# Fitting a nanobody to the toxin RelE

This site on RelE, an addiction module toxin from Gammaproteobacteria, poses a problem of mixed chemistry. Greasy side chains lie among charged ones, beside a strand edge and the start of the chain. A binder has to cover the nonpolar surface while compensating the polar groups it takes away from water.

Here is the target: MYTVRFSKKAEKALKKIDHVMRRRVLQKMENLTINPRNGPNIKTMQGFHNRYRYRIGDFRVVYEVIDSELVVWVLEADWRGNIY

And here is our starting nanobody: EVQLVESGGGLVQPGGSLTLSCAASGFTLSTSPNAWYRQAPGKKRELVAGIFTDGSTVYMDSVKGRFTISRDNAKNSVYLQMNSLRAEDTAVYYCATIYRPNGERPVTTLGYDLWGQGTLVTVSS

Computed backbone of the complex, before any changes:
């Protein structure tokens, strides 16, 4: 299974959202431990081979999949409008 | 004393069936996603089947319709029912989960991977 790890930037973003939304986001991210490349609302990012975006309601998570270490490295997390 | 213990592997003929079991001790299995992986000699370890906390499942294409993952919360165990076995299913099968110490979910990770020792399945005439 993939271990999901958070960058300092992503960790700070998750701490800023309300408790209920944070729990929901973390629960949805459990999919990434088994199936990090496929699922509803998961898209590849242009220009990157192993980088993905995952939309959870109006919240977006950007991560890389590192198969050699079985790690999902979460680079960014924020409200969808704030990233773009 | 946190561990996963697999059982149920063995030698079986093509077309036969086996049930693999994975018992968790020292933590609750149903609060985390669980999966079965397999590794054939000279091949990379691959996902076979997964079960999420909400009970939804995922399967690799080659086992769909033949294999079934299930979880028994009362026995703190996850199972892999393998039917219509083929020679290509020969592998060491591993149970895996995400372990969270003290039930906490730190914001630095969703938890740590925990693996069983594996159980060998051999499909041969």
């Amino acid at each position: 299974m993939y271990t999901v790890r958070f960058s300092k930037k992503a960790e700070k973003a998750l701490k800023k959202i309300d408790h209920v939304m944070r729990r929901r986001v973390l629960q949805k991210m459990e999919n990434l431990t088994i199936n990090p490349r496929n699922g509803p609302n998961i898209k590849t990012m242009q220009g990157f081979h192993n980088r993905y975006r995952y939309r959870i309601g109006d919240f977006r998570v950007v991560y890389e999949v590192i198969d050699s270490e079985l790690v999902v490295w979460v680079l960014e997390a924020d409200w969808r409008g704030n990233i773009y | 004393e946190v561990q996963l213990v697999e059982s149920g592997g063995g030698l079986v003929q093509p077309g036969g069936s086996l049930t693999l079991s994975c018992a968790a001790s020292g933590f609750t299995l149903s609060t985390s996603p669980n999966a079965w992986y397999r590794q054939a000699p000279g091949k990379k370890r691959e996902l076979v089947a997964g079960i999420f906390t909400d009970g939804s499942t995922v399967y690799m294409d080659s086992v769909k319709g033949r294999f079934t993952i299930s979880r028994d919360n009362a026995k703190n165990s996850v199972y892999l029912q393998m039917n219509s076995l083929r020679a290509e299913d020969t592998a060491v099968y591993y149970c895996a989960t995400i372990y969270r110490p003290n039930g906490e979910r730190p914001v630095t990770t969703l938890g740590y991977d925990l693996w069983g020792q594996g159980t060998l399945v051999t499909v041969s005439s």

Numbering runs sequentially along each chain and follows no antibody scheme. Structures and binding effects alike are computed rather than measured, so they may be mistaken. Each trial makes one or two swaps in the parent, the best design so far.

## I to S at position 98

We begin in the binder's CDR3, where I98 rests against target M1 and T33. For the S98 variant, the predicted strength of binding shrinks sharply, and we keep the parent. No reliable bound arrangement emerges, but a small polar side chain probably leaves this patch poorly covered.

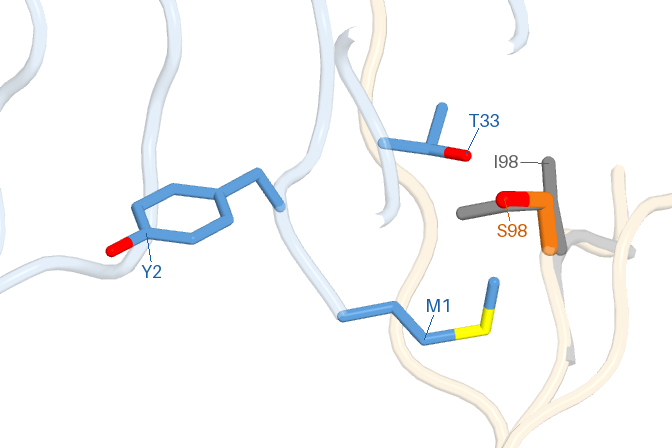
I to S at position 98 is overlaid on the parent's pose, with the old side chain gray, the new one orange, and target M1, Y2 and T33 blue. Each close-up shows one of several predicted models, with close polar atoms joined by dashes; the text counts only contacts that most of the models share.

## T to V at position 53

T53, in CDR2, only grazes target E30. With V here, the binder is expected to bind far less avidly, so T stays. The swap merely trades a hydroxyl for a methyl, yet the placement becomes uncertain. So faint a contact does not explain this.

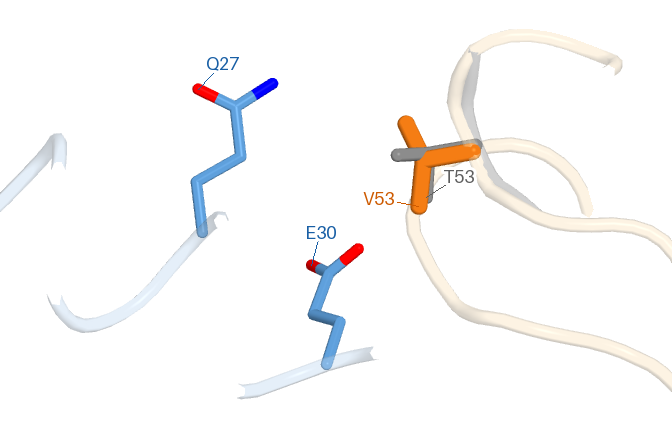
T to V at position 53 is overlaid on the parent's pose near target Q27 and E30.

## R to Y at position 105

R105, in CDR3, lies against target L26 and forms a salt bridge with E30. We enter Y, and predicted affinity improves, giving a new parent.

The ring lies along target R23, L26, Q27 and E30, and Y105 hydrogen-bonds to E30. Broader coverage of this helix seems to outweigh losing the salt bridge, along with binder Y37's bond to target M1 and binder L110's contact with target F6.

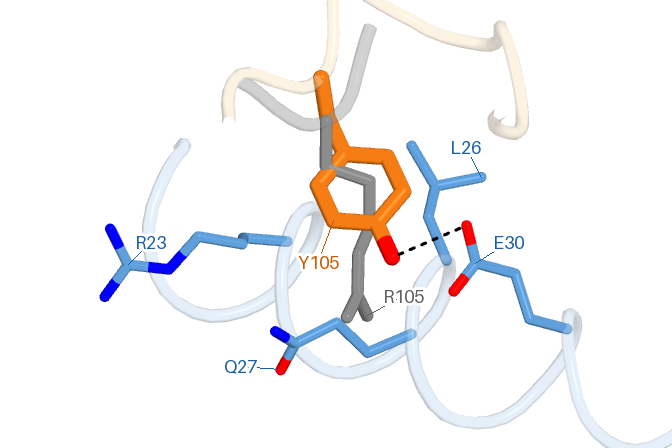
R to Y at position 105 appears beside target R23, L26, Q27 and E30, with the old binder laid onto the new pose.

## T to S at position 108, L to Y at position 110

Further along CDR3, T108 touches target E11 and L14, while L110 touches target V4, L26 and E30. The sequence containing both swaps is predicted to bind much more loosely and is dropped. It has no dependable pose. Crowding by the ring or loss of the methyl could be responsible.

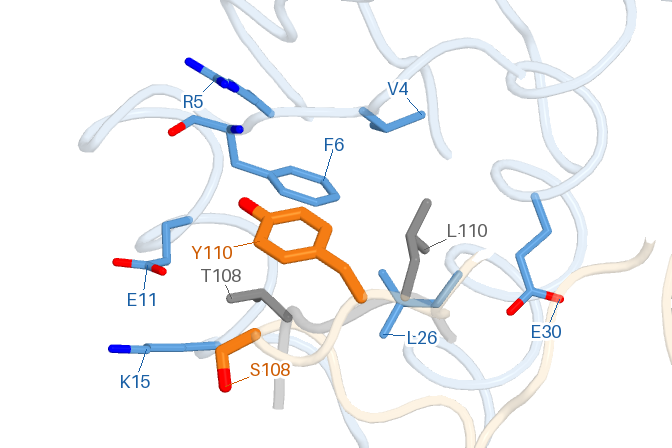
T to S at position 108 and L to Y at position 110 are overlaid on the parent's pose near target V4, F6, E11 and L26.

## V to N at position 58

V58, in CDR2, brushes target I34 and N35. Once N is introduced, the modelled interaction weakens greatly, and V stays. There is no trustworthy complex to inspect, though an amide may be a poor neighbor for the target's greasy I34.

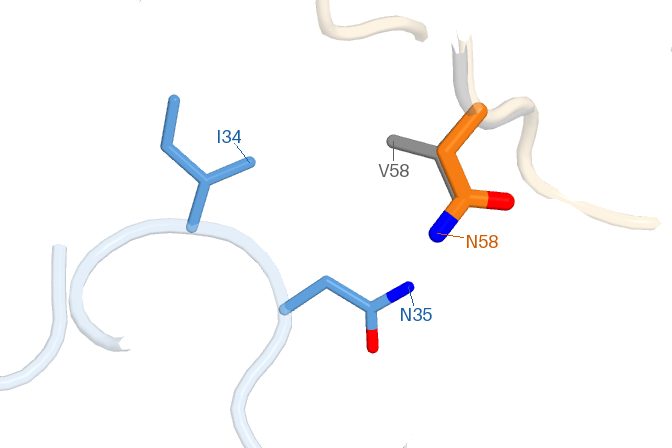
V to N at position 58 is overlaid on the parent's pose beside target I34 and N35.

## P to K at position 33, T to I at position 97

P33, in CDR1, sits against target E30 and I34, and T97, in CDR3, just reaches target M1. For this variant, computed binding strength falls steeply, and neither swap is kept. Its position on the target is unresolved. Proline may help shape the loop, but we cannot separate the two effects.

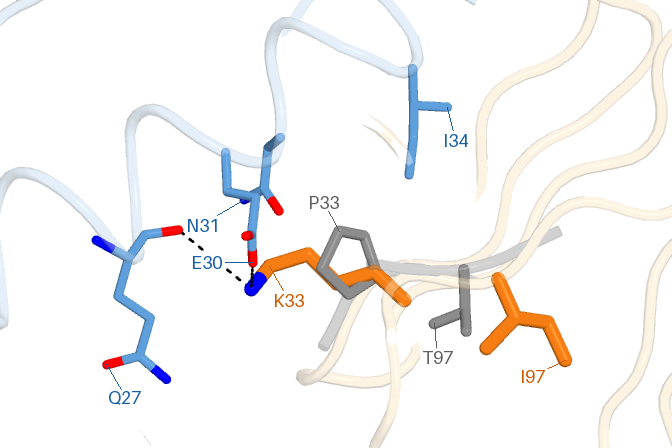
P to K at position 33 and T to I at position 97 are shown with target Q27, E30, N31 and I34.

## F to Y at position 52, T to S at position 109

F52, in CDR2, covers target N31 and I34, while T109, in CDR3, skims target L26. With these swaps, the binder is expected to bind more avidly, and both carry forward. Y52 covers the same residues, and S109 lightly meets target F6, so the contacts leave the gain unexplained.

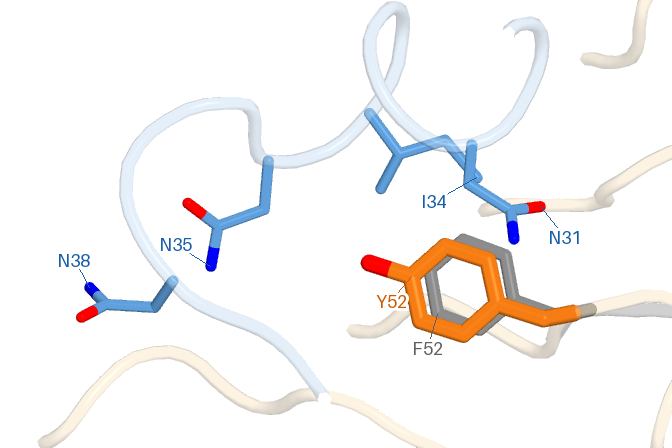
F to Y at position 52 is shown with target N31, I34, N35 and N38.

## I to A at position 98

In this parent, I98 contacts target M1, E30 and T33. We enter A, and predicted affinity worsens, so I stays.

A98 reaches only E30. Binder L110 gains a backbone bond to target V4, but binder Y105 loses its hold on E30, and binder T31 its bond to target Q27. Taken with the serine trial, this suggests that position 98 needs nonpolar bulk.

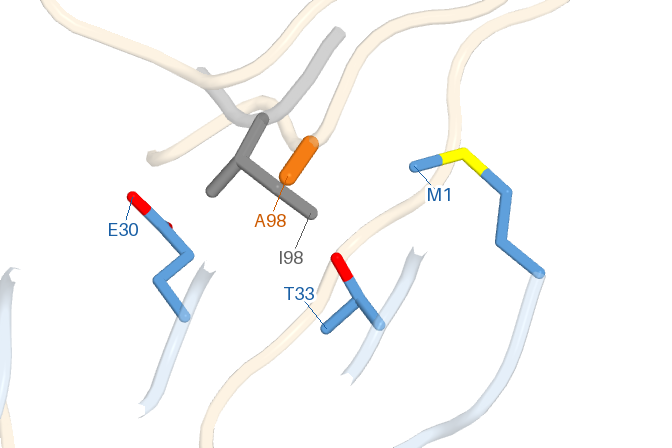
I to A at position 98 is shown with target M1, E30 and T33.

## D to Q at position 113

D113, late in CDR3, leans on target M1. The sequence containing Q is predicted to bind more tightly and becomes the parent.

Q113 keeps that contact and hydrogen-bonds to target T3 and the backbone of M1 and Y2. Glutamine reaches further than aspartate and can donate hydrogen bonds, which probably suits this exposed backbone. Binder V107 also gains a backbone bond to target R22, and binder T108 settles against target L14 and K15.

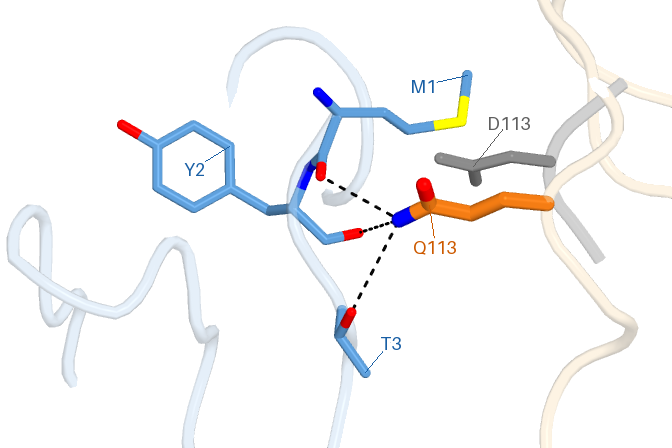
D to Q at position 113 is shown with target M1, Y2 and T3.

## T to P at position 53, L to T at position 110

T53 now has no steady partner, while L110 touches target V4, L26, M29 and E30. Once both swaps are introduced, the modelled interaction strengthens, and we keep them.

P53 grazes target N31, and T110 retains all of leucine's partners except L26. Binder G111 gains a backbone bond to target E30, while V107 loses its bond to target R22. The smaller threonine may let the loop resettle, though proline could also contribute.

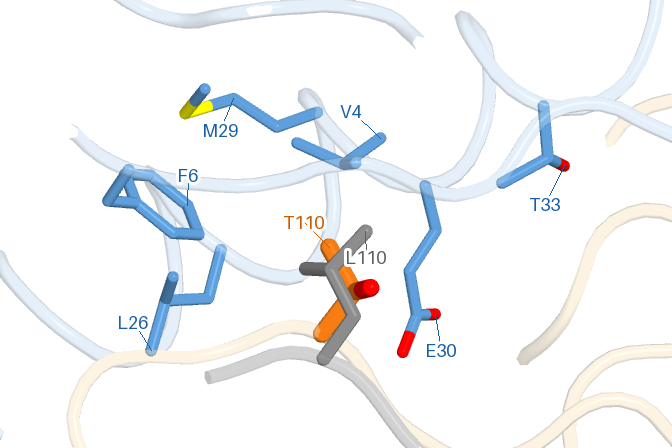
L to T at position 110 is shown with target V4, L26, M29 and E30.

## A to Y at position 35, Y to N at position 52

A35, in CDR1, and Y52 both meet target I34, and Y52 also meets target N31. For this variant, predicted binding strength shrinks drastically, and the parent stands. No convincing pose forms. Either added bulk at 35 or the missing ring at 52 might spoil the fit around I34.

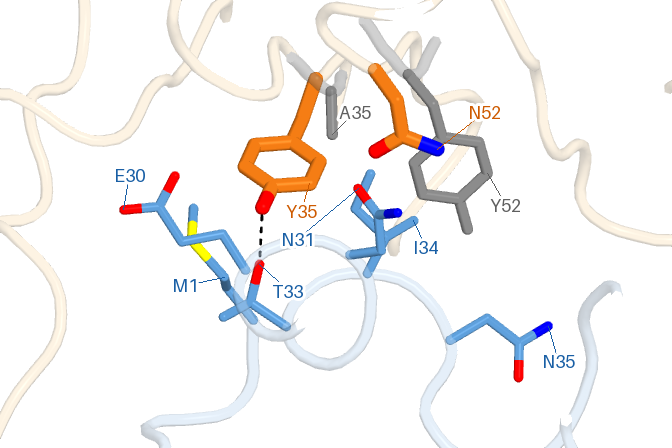
A to Y at position 35 and Y to N at position 52 are shown with target M1, N31 and I34.

## Y to M at position 52, Y to R at position 105

Y52 covers target N31 and I34, and Y105 spans target R23, L26, Q27 and E30. With both rings replaced, the binder is expected to bind far less avidly, so both stay.

M52 keeps the old partners and adds E30. R105 regains its salt bridge but touches only E30. Lost helix coverage fits the earlier trial at 105, although methionine may share the blame.

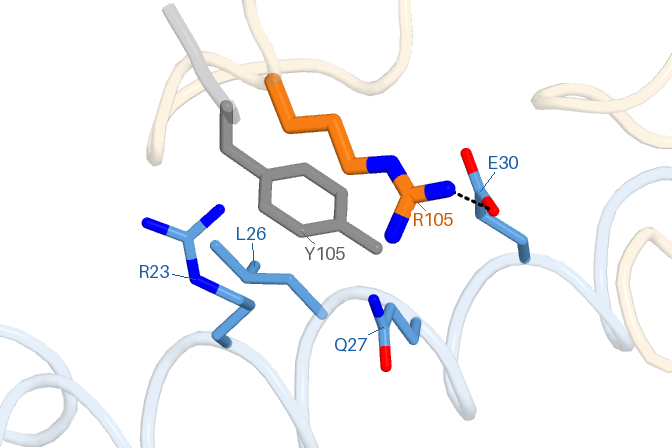
Y to R at position 105 is shown with target R23, L26, Q27 and E30.

## Y to F at position 52, Q to S at position 113

Y52 again starts on target N31 and I34, while Q113 bonds to the target's first three residues. We enter F and S, and predicted affinity worsens greatly, leaving the parent in place.

F52 keeps the same partners, but S113 retains only the bond to M1's backbone. Serine's short reach is a plausible cause, and the hydroxyl lost at 52 may matter too.

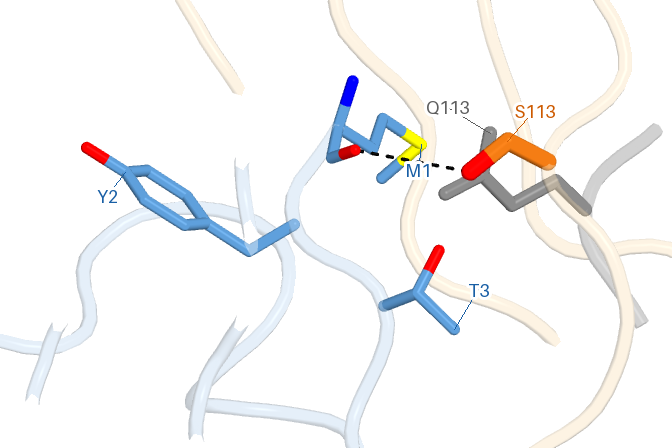
Q to S at position 113 is shown with target M1, Y2 and T3.

## T to L at position 110, Q to A at position 113

T110 contacts target V4, M29 and E30, and Q113 holds target M1, Y2 and T3. The sequence containing L and A is predicted to bind much more loosely and is set aside.

L110 recovers target L26, but A113 merely touches M1, and binder G111 loses its bond to E30. The extra packing apparently cannot repay the missing hydrogen bonds.

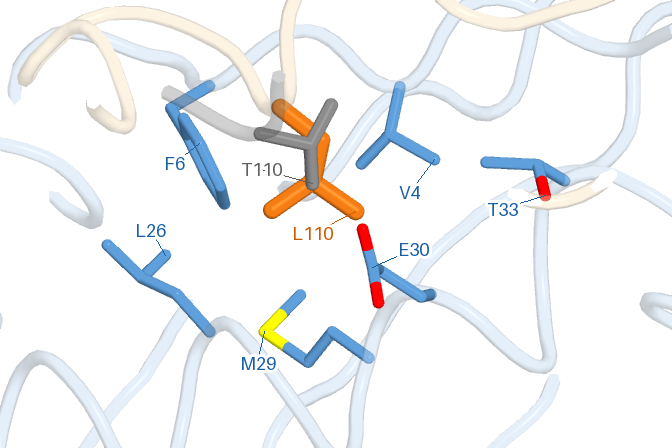
T to L at position 110 is shown with target V4, L26, M29 and E30.

## T to L at position 110, Q to S at position 113

We start from the same contacts, T110 on target V4, M29 and E30, and Q113 on the target's N-terminus. Once L and S are introduced, the modelled interaction weakens, and the parent remains.

L110 adds target F6, L26 and a backbone bond with V4, while S113 bonds to M1's backbone. This variant differs from the previous one only at 113 and suffers less, perhaps because serine can still hydrogen-bond.

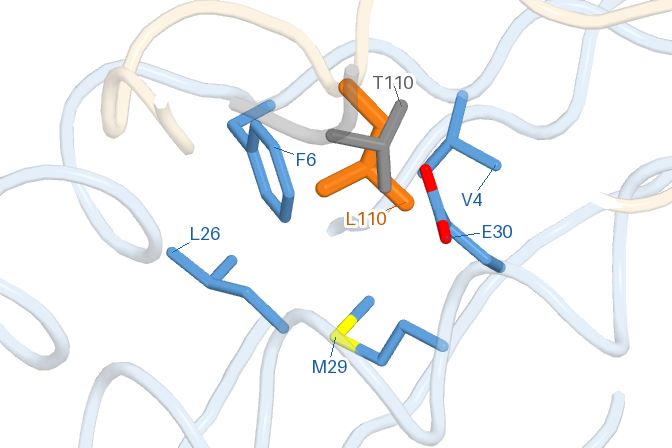
T to L at position 110 is shown with target V4, F6, L26, M29 and E30.

## A to V at position 35, T to R at position 108

A35 touches target I34, and T108 rests on target L14 and K15. For this variant, computed binding strength drops sharply, and both swaps are discarded.

V35 adds target M1. R108 makes a salt bridge with target E11 and a backbone bond with F6, but approaches the positive K8. Repulsion there, or crowding at 35, may outweigh the new bonds.

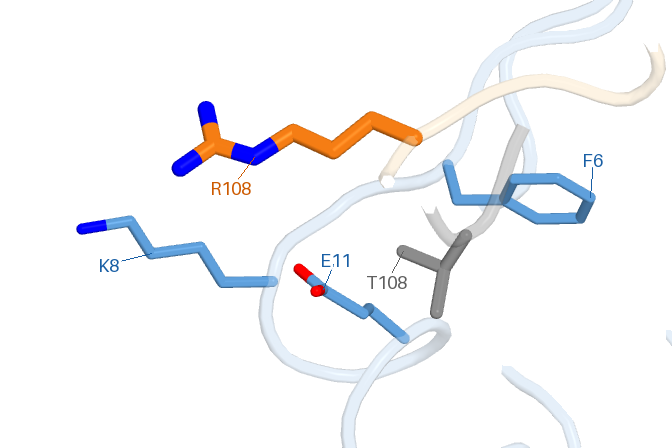
T to R at position 108 appears beside target F6, K8 and E11, with the old binder laid onto the new pose.

## What this target wants

The best design carries Y52, P53, Y105, S109, T110 and Q113. Its interface is confidently modelled, and its predicted binding is far better than at the start.

Its sequence is: EVQLVESGGGLVQPGGSLTLSCAASGFTLSTSPNAWYRQAPGKKRELVAGIYPDGSTVYMDSVKGRFTISRDNAKNSVYLQMNSLRAEDTAVYYCATIYRPNGEYPVTSTGYQLWGQGTLVTVSS

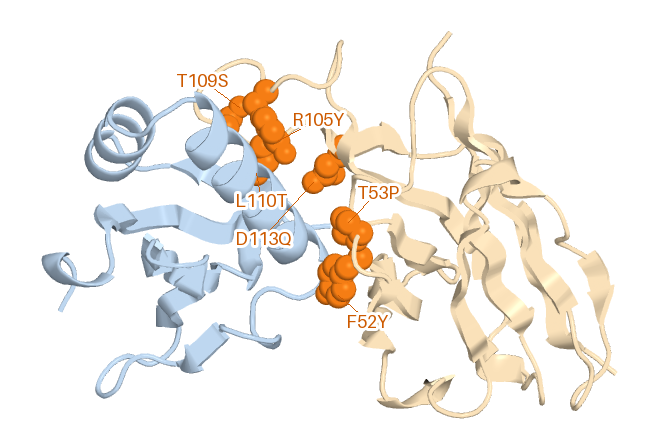
The whole final complex shows the target in pale blue and the binder in pale orange, with side chains that differ from the start as orange spheres.

The predictions favor an aromatic ring at binder position 105, lying along the target helix, a long neutral hydrogen-bonding side chain at 113, facing the target's N-terminus, and nonpolar bulk at 98. Single swaps support all three. They also favor Y52 with S109, and P53 with T110, though these gains come only as pairs.

In the final model, binder P33, A35, L47 and Y52 surround target I34, while binder R100 and the G111 backbone supply polar partners for target E30.

The predictions argue against shrinking 98 or placing V at 53 or N at 58. More tentatively, since the swaps are paired, they disfavor shortening 113, enlarging 35, removing the ring at 52, adding one at 110, and placing positive charge at 33 or 108.